Side-chain replacements in a minibinder for a bacterial multi-ubiquitin domain-containing protein

The target is a multi-ubiquitin domain-containing protein from bacteria.

Target sequence: MAGPNGRASPAGPNLEAEGGPKMTDTPTLTEERKRPPRTYTITVNEDTEVTLTEHKLTGAEIKAATIDAGAPIQPDFVLSKVLPNGKQRIVPDDKQIHVEDGDEFWAVPGDDNS

Starting binder sequence: PSETILKIFAAVKRGDQDDFVRAAKEFVASGEAKDPAAVEIIQDFIIDNGKPSDSNLFDVILAEAS

Predicted structure:
């Protein structure tokens, strides 16, 4: 009888204790791997989400992945990373940087004074 | 490398974020951050030896100084 909760028989003693039941010492789920491949989702030009499987990439690699994700950018565009304080850091083609989930980038045509 | 750069390296290797932030701020306050070569040496060390949080903190500290 799934009547009103106010006076229903308790759902039995399976309610958790106030100490916060954690998973028991015996894990009951079998997982293929405890360490799935880490993915990092970045955003480029506010319109392209790129899923990466590495957390260290060069600027060229980030742009290549962005092109593969369908962004209308070129390999010679200038890549910049948006920092937490709102400023931007240029990411050279041959320099590795760390990427994290949620990082924002801009890839725009280079300075006309090259 | 300067004493401040060596402090940054040691903090990165120990994983001591408080010392890292302190040493990075000294690096900026001393004027050493105006030398792009010095900045690059630290950035490369963090990529090779550090964590993404170290890179983010260093980038923010540099950007706040500029």
């Amino acid at each position: 009888m799934a009547g009103p909760n106010g006076r229903a028989s308790p759902a039995g003693p399976n309610l958790e204790a106030e100490g916060g039941p954690k998973m028991t010492d015996t894990p009951t789920l079998t997982e293929e791997r405890k360490r799935p491949p880490r993915t990092y989702t970045i955003t480029v030009n506010e319109d392209t989400e790129v899923t990466l499987t590495e957390h260290k990439l060069t600027g060229a690699e980030i742009k290549a992945a962005t092109i593969d994700a369908g962004a209308p950018i070129q390999p010679d565009f200038v890549l910049s990373k948006v920092l937490p304080n709102g400023k931007q850091r240029i990411v050279p083609d041959d320099k590795q940087i760390h990427v994290e989930d949620g990082d924002e980038f801009w890839a725009v045509p280079g300075d006309d004074n090259s | 490398p300067s004493e401040t750069i060596l402090k940054i390296f040691a903090a990165v290797k120990r994983g001591d974020q408080d010392d890292f932030v302190r040493a990075a701020k000294e690096f900026v306050a001393s004027g050493e951050a105006k030398d792009p070569a010095a900045v690059e040496i630290i950035q490369d060390f963090i990529i090779d030896n550090g964590k993404p949080s170290d890179s983010n903190l260093f980038d923010v500290i540099l950007a706040e100084a500029s």

All structures and binding effects described here are computational predictions, with no experimental measurements behind them.

The first mutant, S55A, is expected to reduce affinity relative to the starting binder. S55, in the binder's fourth helix, rests against target H98 and hydrogen-bonds to it. Alanine lacks the hydroxyl group, so the loss of that bond is a likely cause, although the mutant cannot be placed reliably on the target. The starting binder remains the current lead.

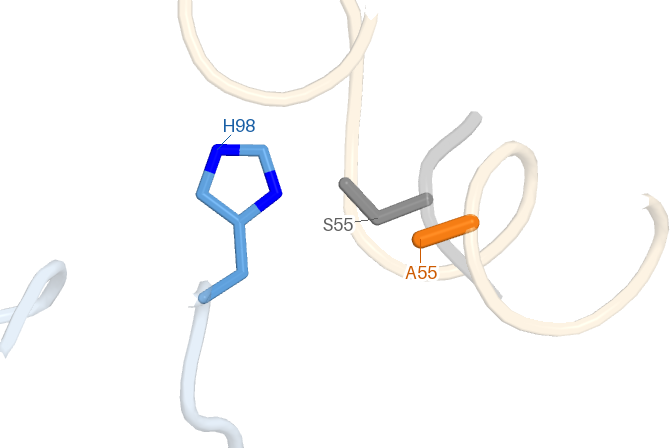
S55A beside target H98, with the old side chain in gray, the new one in orange and target residues in blue. Only one of the repeated predictions is pictured each time, with dashes for its possible hydrogen bonds; a bond that most other predictions lack is treated as absent in the text.

A drop in affinity is predicted for E64R. Binder E64, farther along the same helix, only grazes target N85 and K87. Arginine reverses the charge near that lysine and may be repelled, but the modelled complex is too uncertain to confirm this.

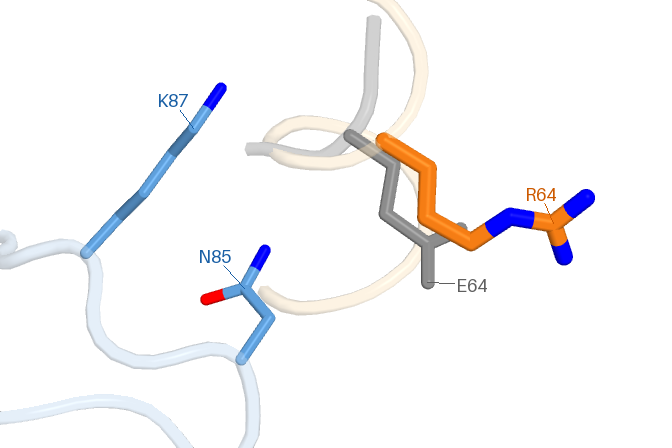
E64R, overlaid on the earlier design's pose, with target N85 and K87.

S55N is expected to reduce affinity sharply. Asparagine can form hydrogen bonds, but its amide is bulkier than the serine hydroxyl and presents its polar atoms differently. No dependable binding geometry emerges, which suggests that polarity alone does not satisfy target H98.

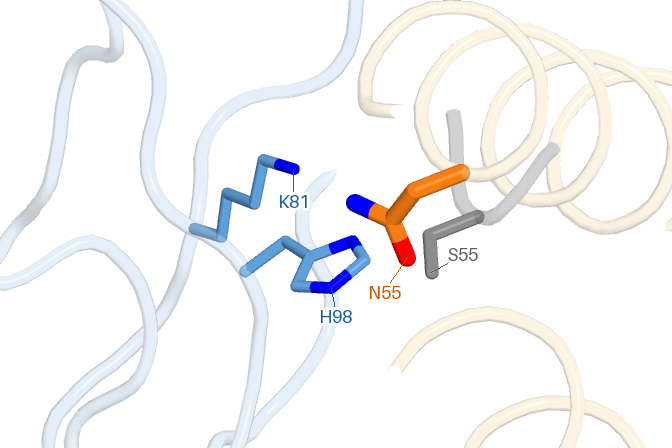
S55N with target K81 and H98.

With I47M, predicted affinity falls. I47, in the binder's third helix, lies against target Q96, I97 and H98, while its backbone hydrogen-bonds to target K56. Methionine is also hydrophobic, but it is unbranched and more flexible, and may fit this stretch of strand less snugly. Its own contacts are uncertain.

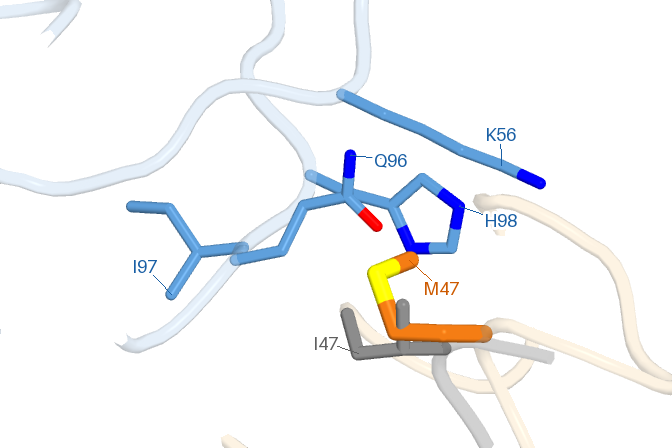
I47M with target K56, Q96, I97 and H98.

N56D is also expected to weaken binding. Binder N56, in the fourth helix, hydrogen-bonds to target K81, so an aspartate might seem a natural way to gain a salt bridge. Instead, the model finds no convincing arrangement of the two proteins. Target E100 is in the vicinity and may disfavor an added negative charge.

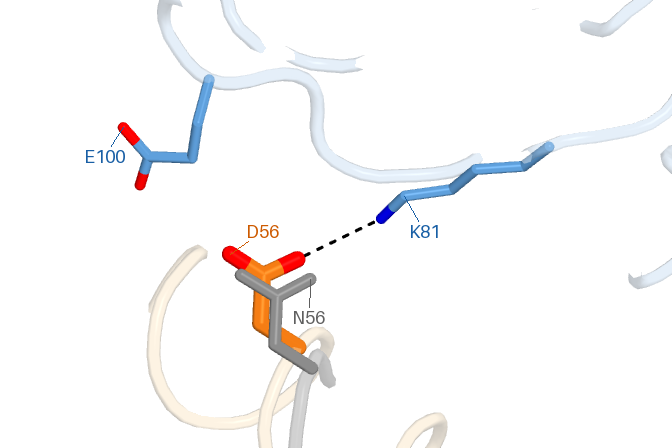
N56D with target K81 and E100.

For D59Y, the prediction is a large loss of affinity. D59, in the binder's fourth helix, touches target L83 and R89 and forms a salt bridge with the arginine. Tyrosine removes the binder's only ionic link to R89, a plausible reason why the complex becomes poorly defined. The current lead is still the starting sequence.

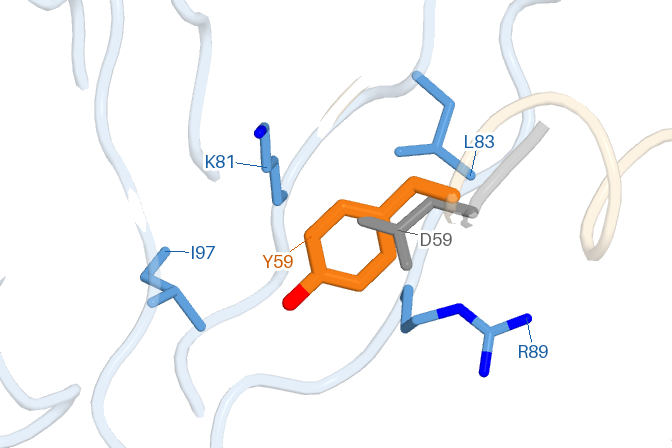
D59Y with target K81, L83, R89 and I97.

S55E is expected to enhance affinity greatly. Where serine engaged only target H98, glutamate keeps the contact and hydrogen bond with that residue and adds a hydrogen bond to its backbone. It also lies against target I97 and forms a salt bridge with target R89. Its length and charge appear to let one side chain tie two target strands to the binder. This mutant becomes the current lead.

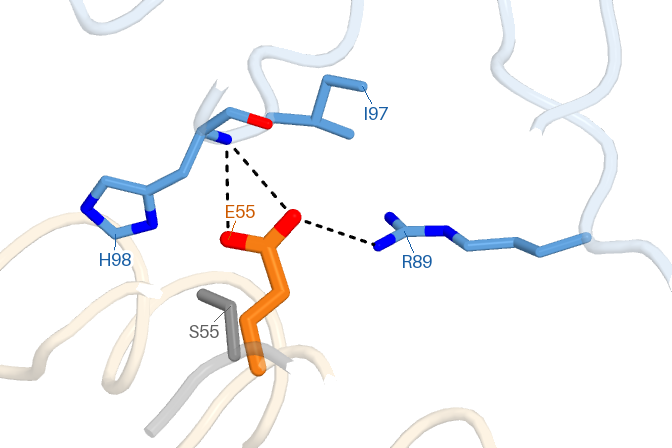
S55E with target R89, I97 and H98.

Added to that lead, N56E is predicted to lower affinity steeply. The amide that hydrogen-bonds to target K81 again gives way to a carboxylate, now next to binder E55, and the binding mode becomes unclear. Since both acids fare poorly at position 56, negative charge is a likelier problem than length alone.

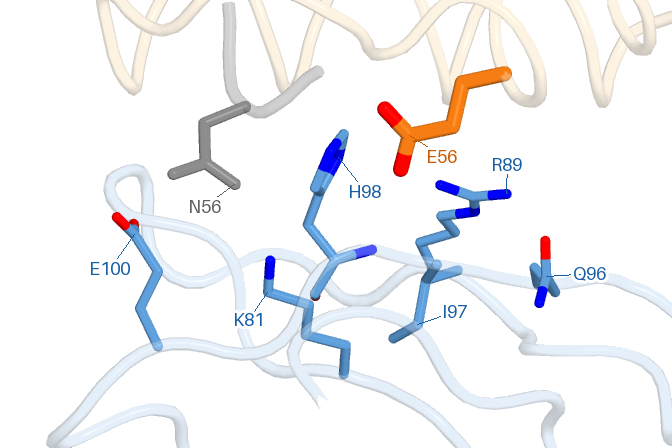
N56E, overlaid on the earlier design's pose, with target K81, R89, Q96, I97, H98 and E100.

D59Y, now made in the presence of E55, is expected to enhance affinity. Tyrosine keeps the contacts with target L83 and R89 and exchanges the salt bridge for a hydrogen bond to the arginine. Elsewhere, binder Q43 gains a hydrogen bond to the backbone of target Q96, and binder N56 meets target P84. E55 loses its close packing with target H98 but keeps its hydrogen bonds.

The same replacement was strongly unfavorable alongside S55, so its effect depends on position 55. A reasonable inference is that E55 now supplies the negative charge for R89, freeing position 59 to cover the leucine and arginine with an aromatic ring. S55E+D59Y is carried forward as the current lead.

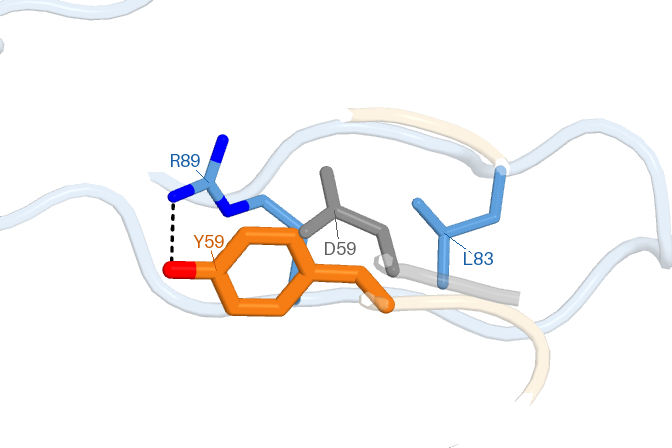
D59Y with target L83 and R89.

G50R brings a severe decline in predicted affinity. G50 sits in the loop between the binder's third and fourth helices and makes only slight contact with target H98. Arginine could crowd the interface, repel nearby target K56 or strain a turn that needs glycine's flexibility. Without a trustworthy model of the complex, these explanations cannot be separated.

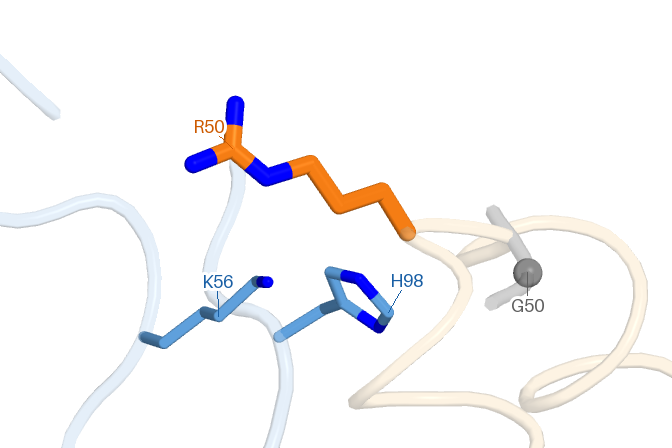
G50R, overlaid on the earlier design's pose, with target K56 and H98.

Much weaker binding is expected from E55I. Isoleucine could in principle still touch target I97, but its side chain can supply neither the salt bridge to target R89 nor the hydrogen bonds to target H98. The binder's position becomes uncertain, consistent with those polar interactions serving as an anchor.

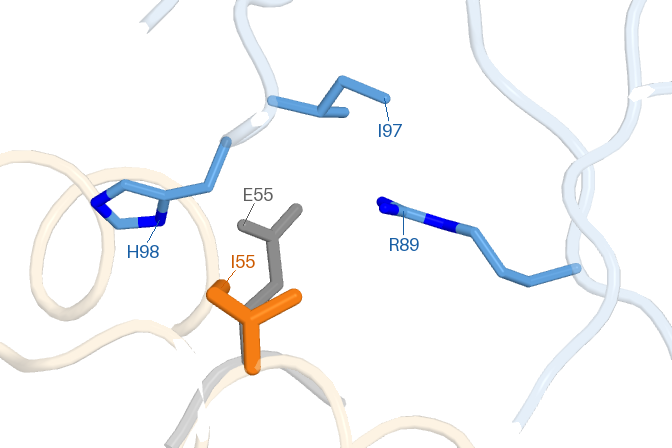
E55I, overlaid on the earlier design's pose, with target R89, I97 and H98.

E40D leaves predicted affinity essentially unchanged. E40, in the binder's third helix, touches target K95 and forms a salt bridge with it. The shorter aspartate keeps the contact but loses the bridge, perhaps at little cost because binder D44 also pairs with K95. The current lead retains E40.

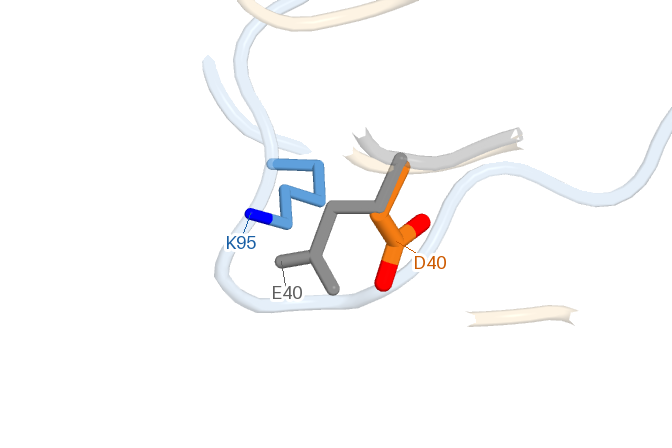
E40D with target K95.

E55N is expected to reduce affinity substantially. Asparagine is shorter than glutamate and uncharged, so it is unlikely to span target R89 and H98 in the same way. As when it replaced serine here, it yields no well-defined complex.

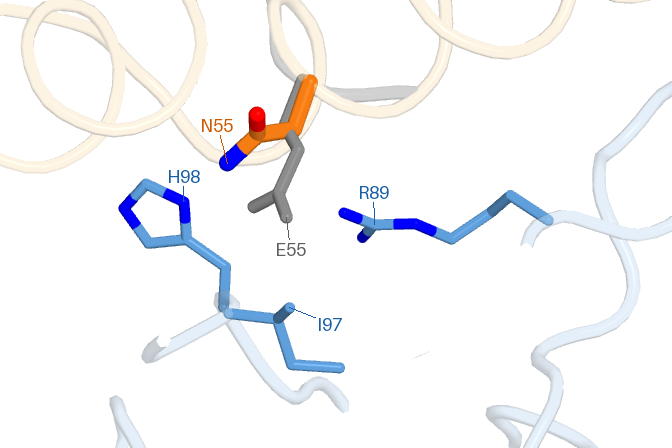
E55N, overlaid on the earlier design's pose, with target R89, I97 and H98.

The closer analogue E55Q is likewise predicted to cost a great deal of affinity. Glutamine preserves glutamate's length and can hydrogen-bond, but it cannot form the salt bridge with target R89. Although its contacts remain unresolved, this comparison points to the charged carboxylate as the decisive feature of E55.

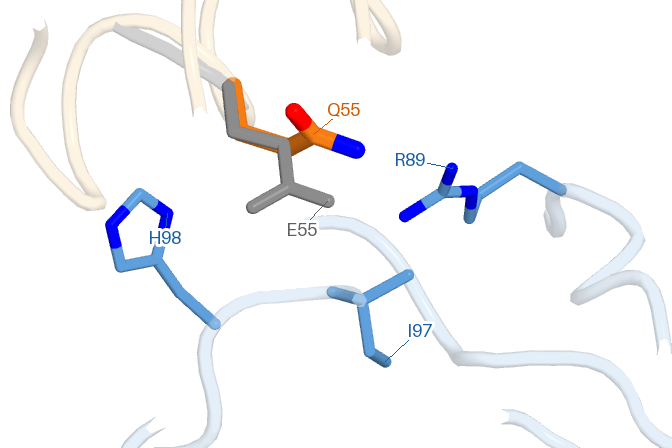
E55Q, overlaid on the earlier design's pose, with target R89, I97 and H98.

For I46K, expected affinity is far below that of the current lead. I46, in the binder's third helix, merely brushes target H98, so its direct contacts do not explain the result, and the mutant's placement is unreliable. Lysine may disturb the binder's own hydrophobic packing or bring unwelcome charge toward a lysine-rich surface.

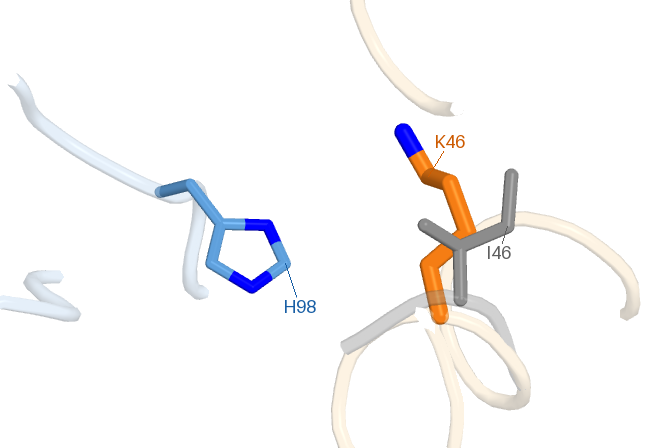
I46K, overlaid on the earlier design's pose, with target H98.

A63S is expected to have little effect on affinity. A63, near the end of the binder's fourth helix, touches target K87 and hydrogen-bonds to it through the backbone. Serine preserves both interactions and adds a hydrogen bond to target N85, while binder I47 loses its packing against target K56. These changes may offset each other, and the replacement is not kept.

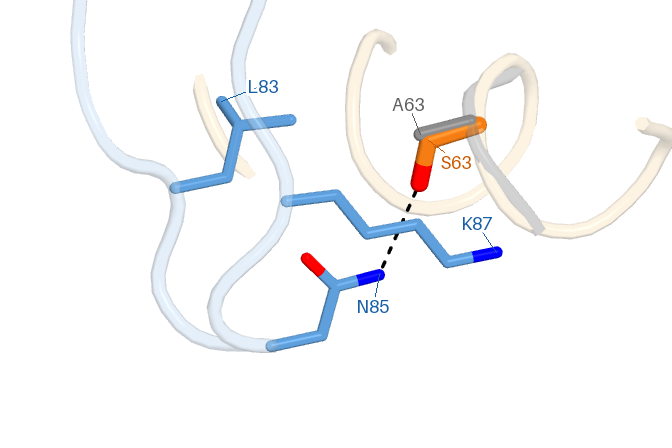
A63S with target L83, N85 and K87.

Predicted affinity also stays about level with A63I. Isoleucine touches target K87 and reaches target R89, but the backbone hydrogen bond to K87 disappears. Binder V60 meanwhile trades its contact with target P84 for one with target L83. The larger side chain seems to rearrange contacts without a net gain, so A63 stays.

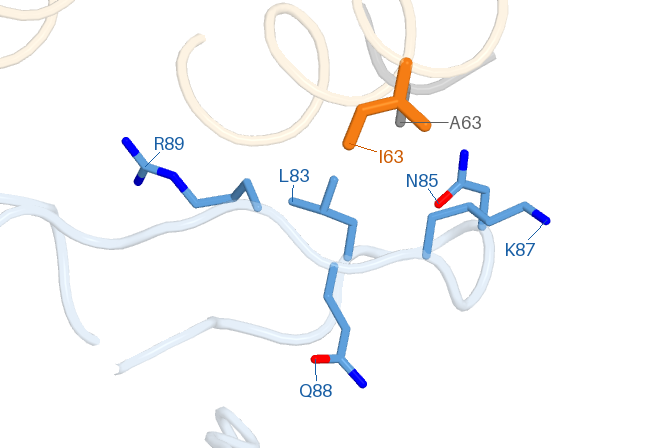
A63I with target L83, N85, K87, Q88 and R89.

The best design overall is S55E+D59Y, which has a confidently modelled interface and is expected to bind much more strongly than the starting binder.

Final binder sequence: PSETILKIFAAVKRGDQDDFVRAAKEFVASGEAKDPAAVEIIQDFIIDNGKPSDENLFYVILAEAS

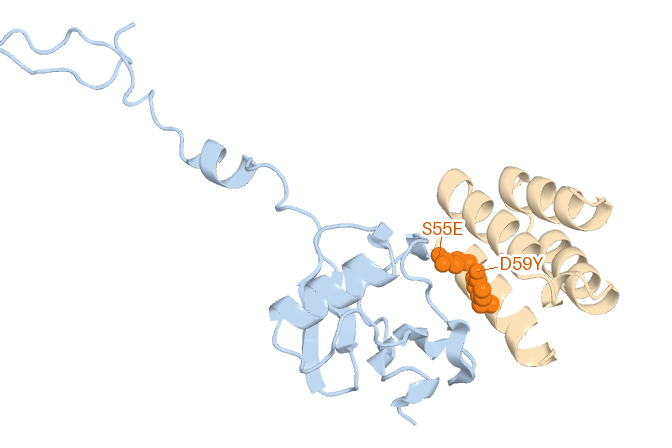
The final complex, with the target in pale blue, the binder in pale orange and the side chains that differ from the start as orange spheres.

Against this target, the predictions favor a glutamate at binder position 55, long enough and suitably charged to link target R89 with I97 and H98. With that acid present, they favor tyrosine at 59 over target L83 and R89. They also prefer the neutral amide of N56 at target K81 and the branched, hydrophobic I47 against target Q96, I97 and H98. Binder E40 and D44 pair with target K95, while binder Q43, P52 and V60 add contacts whose importance is untested. There is latitude at position 40, which accepts either acid, and at 63, which accepts alanine, serine or isoleucine.

The predictions disfavor an uncharged residue at 55, especially alongside Y59, as well as an acid at 56 or methionine at 47. They also disfavor the basic residues tried at 46, 50 and 64, even though the original residues there hardly meet the target. This largely basic surface appears to reward negative charge only where it is well placed, above all beside R89.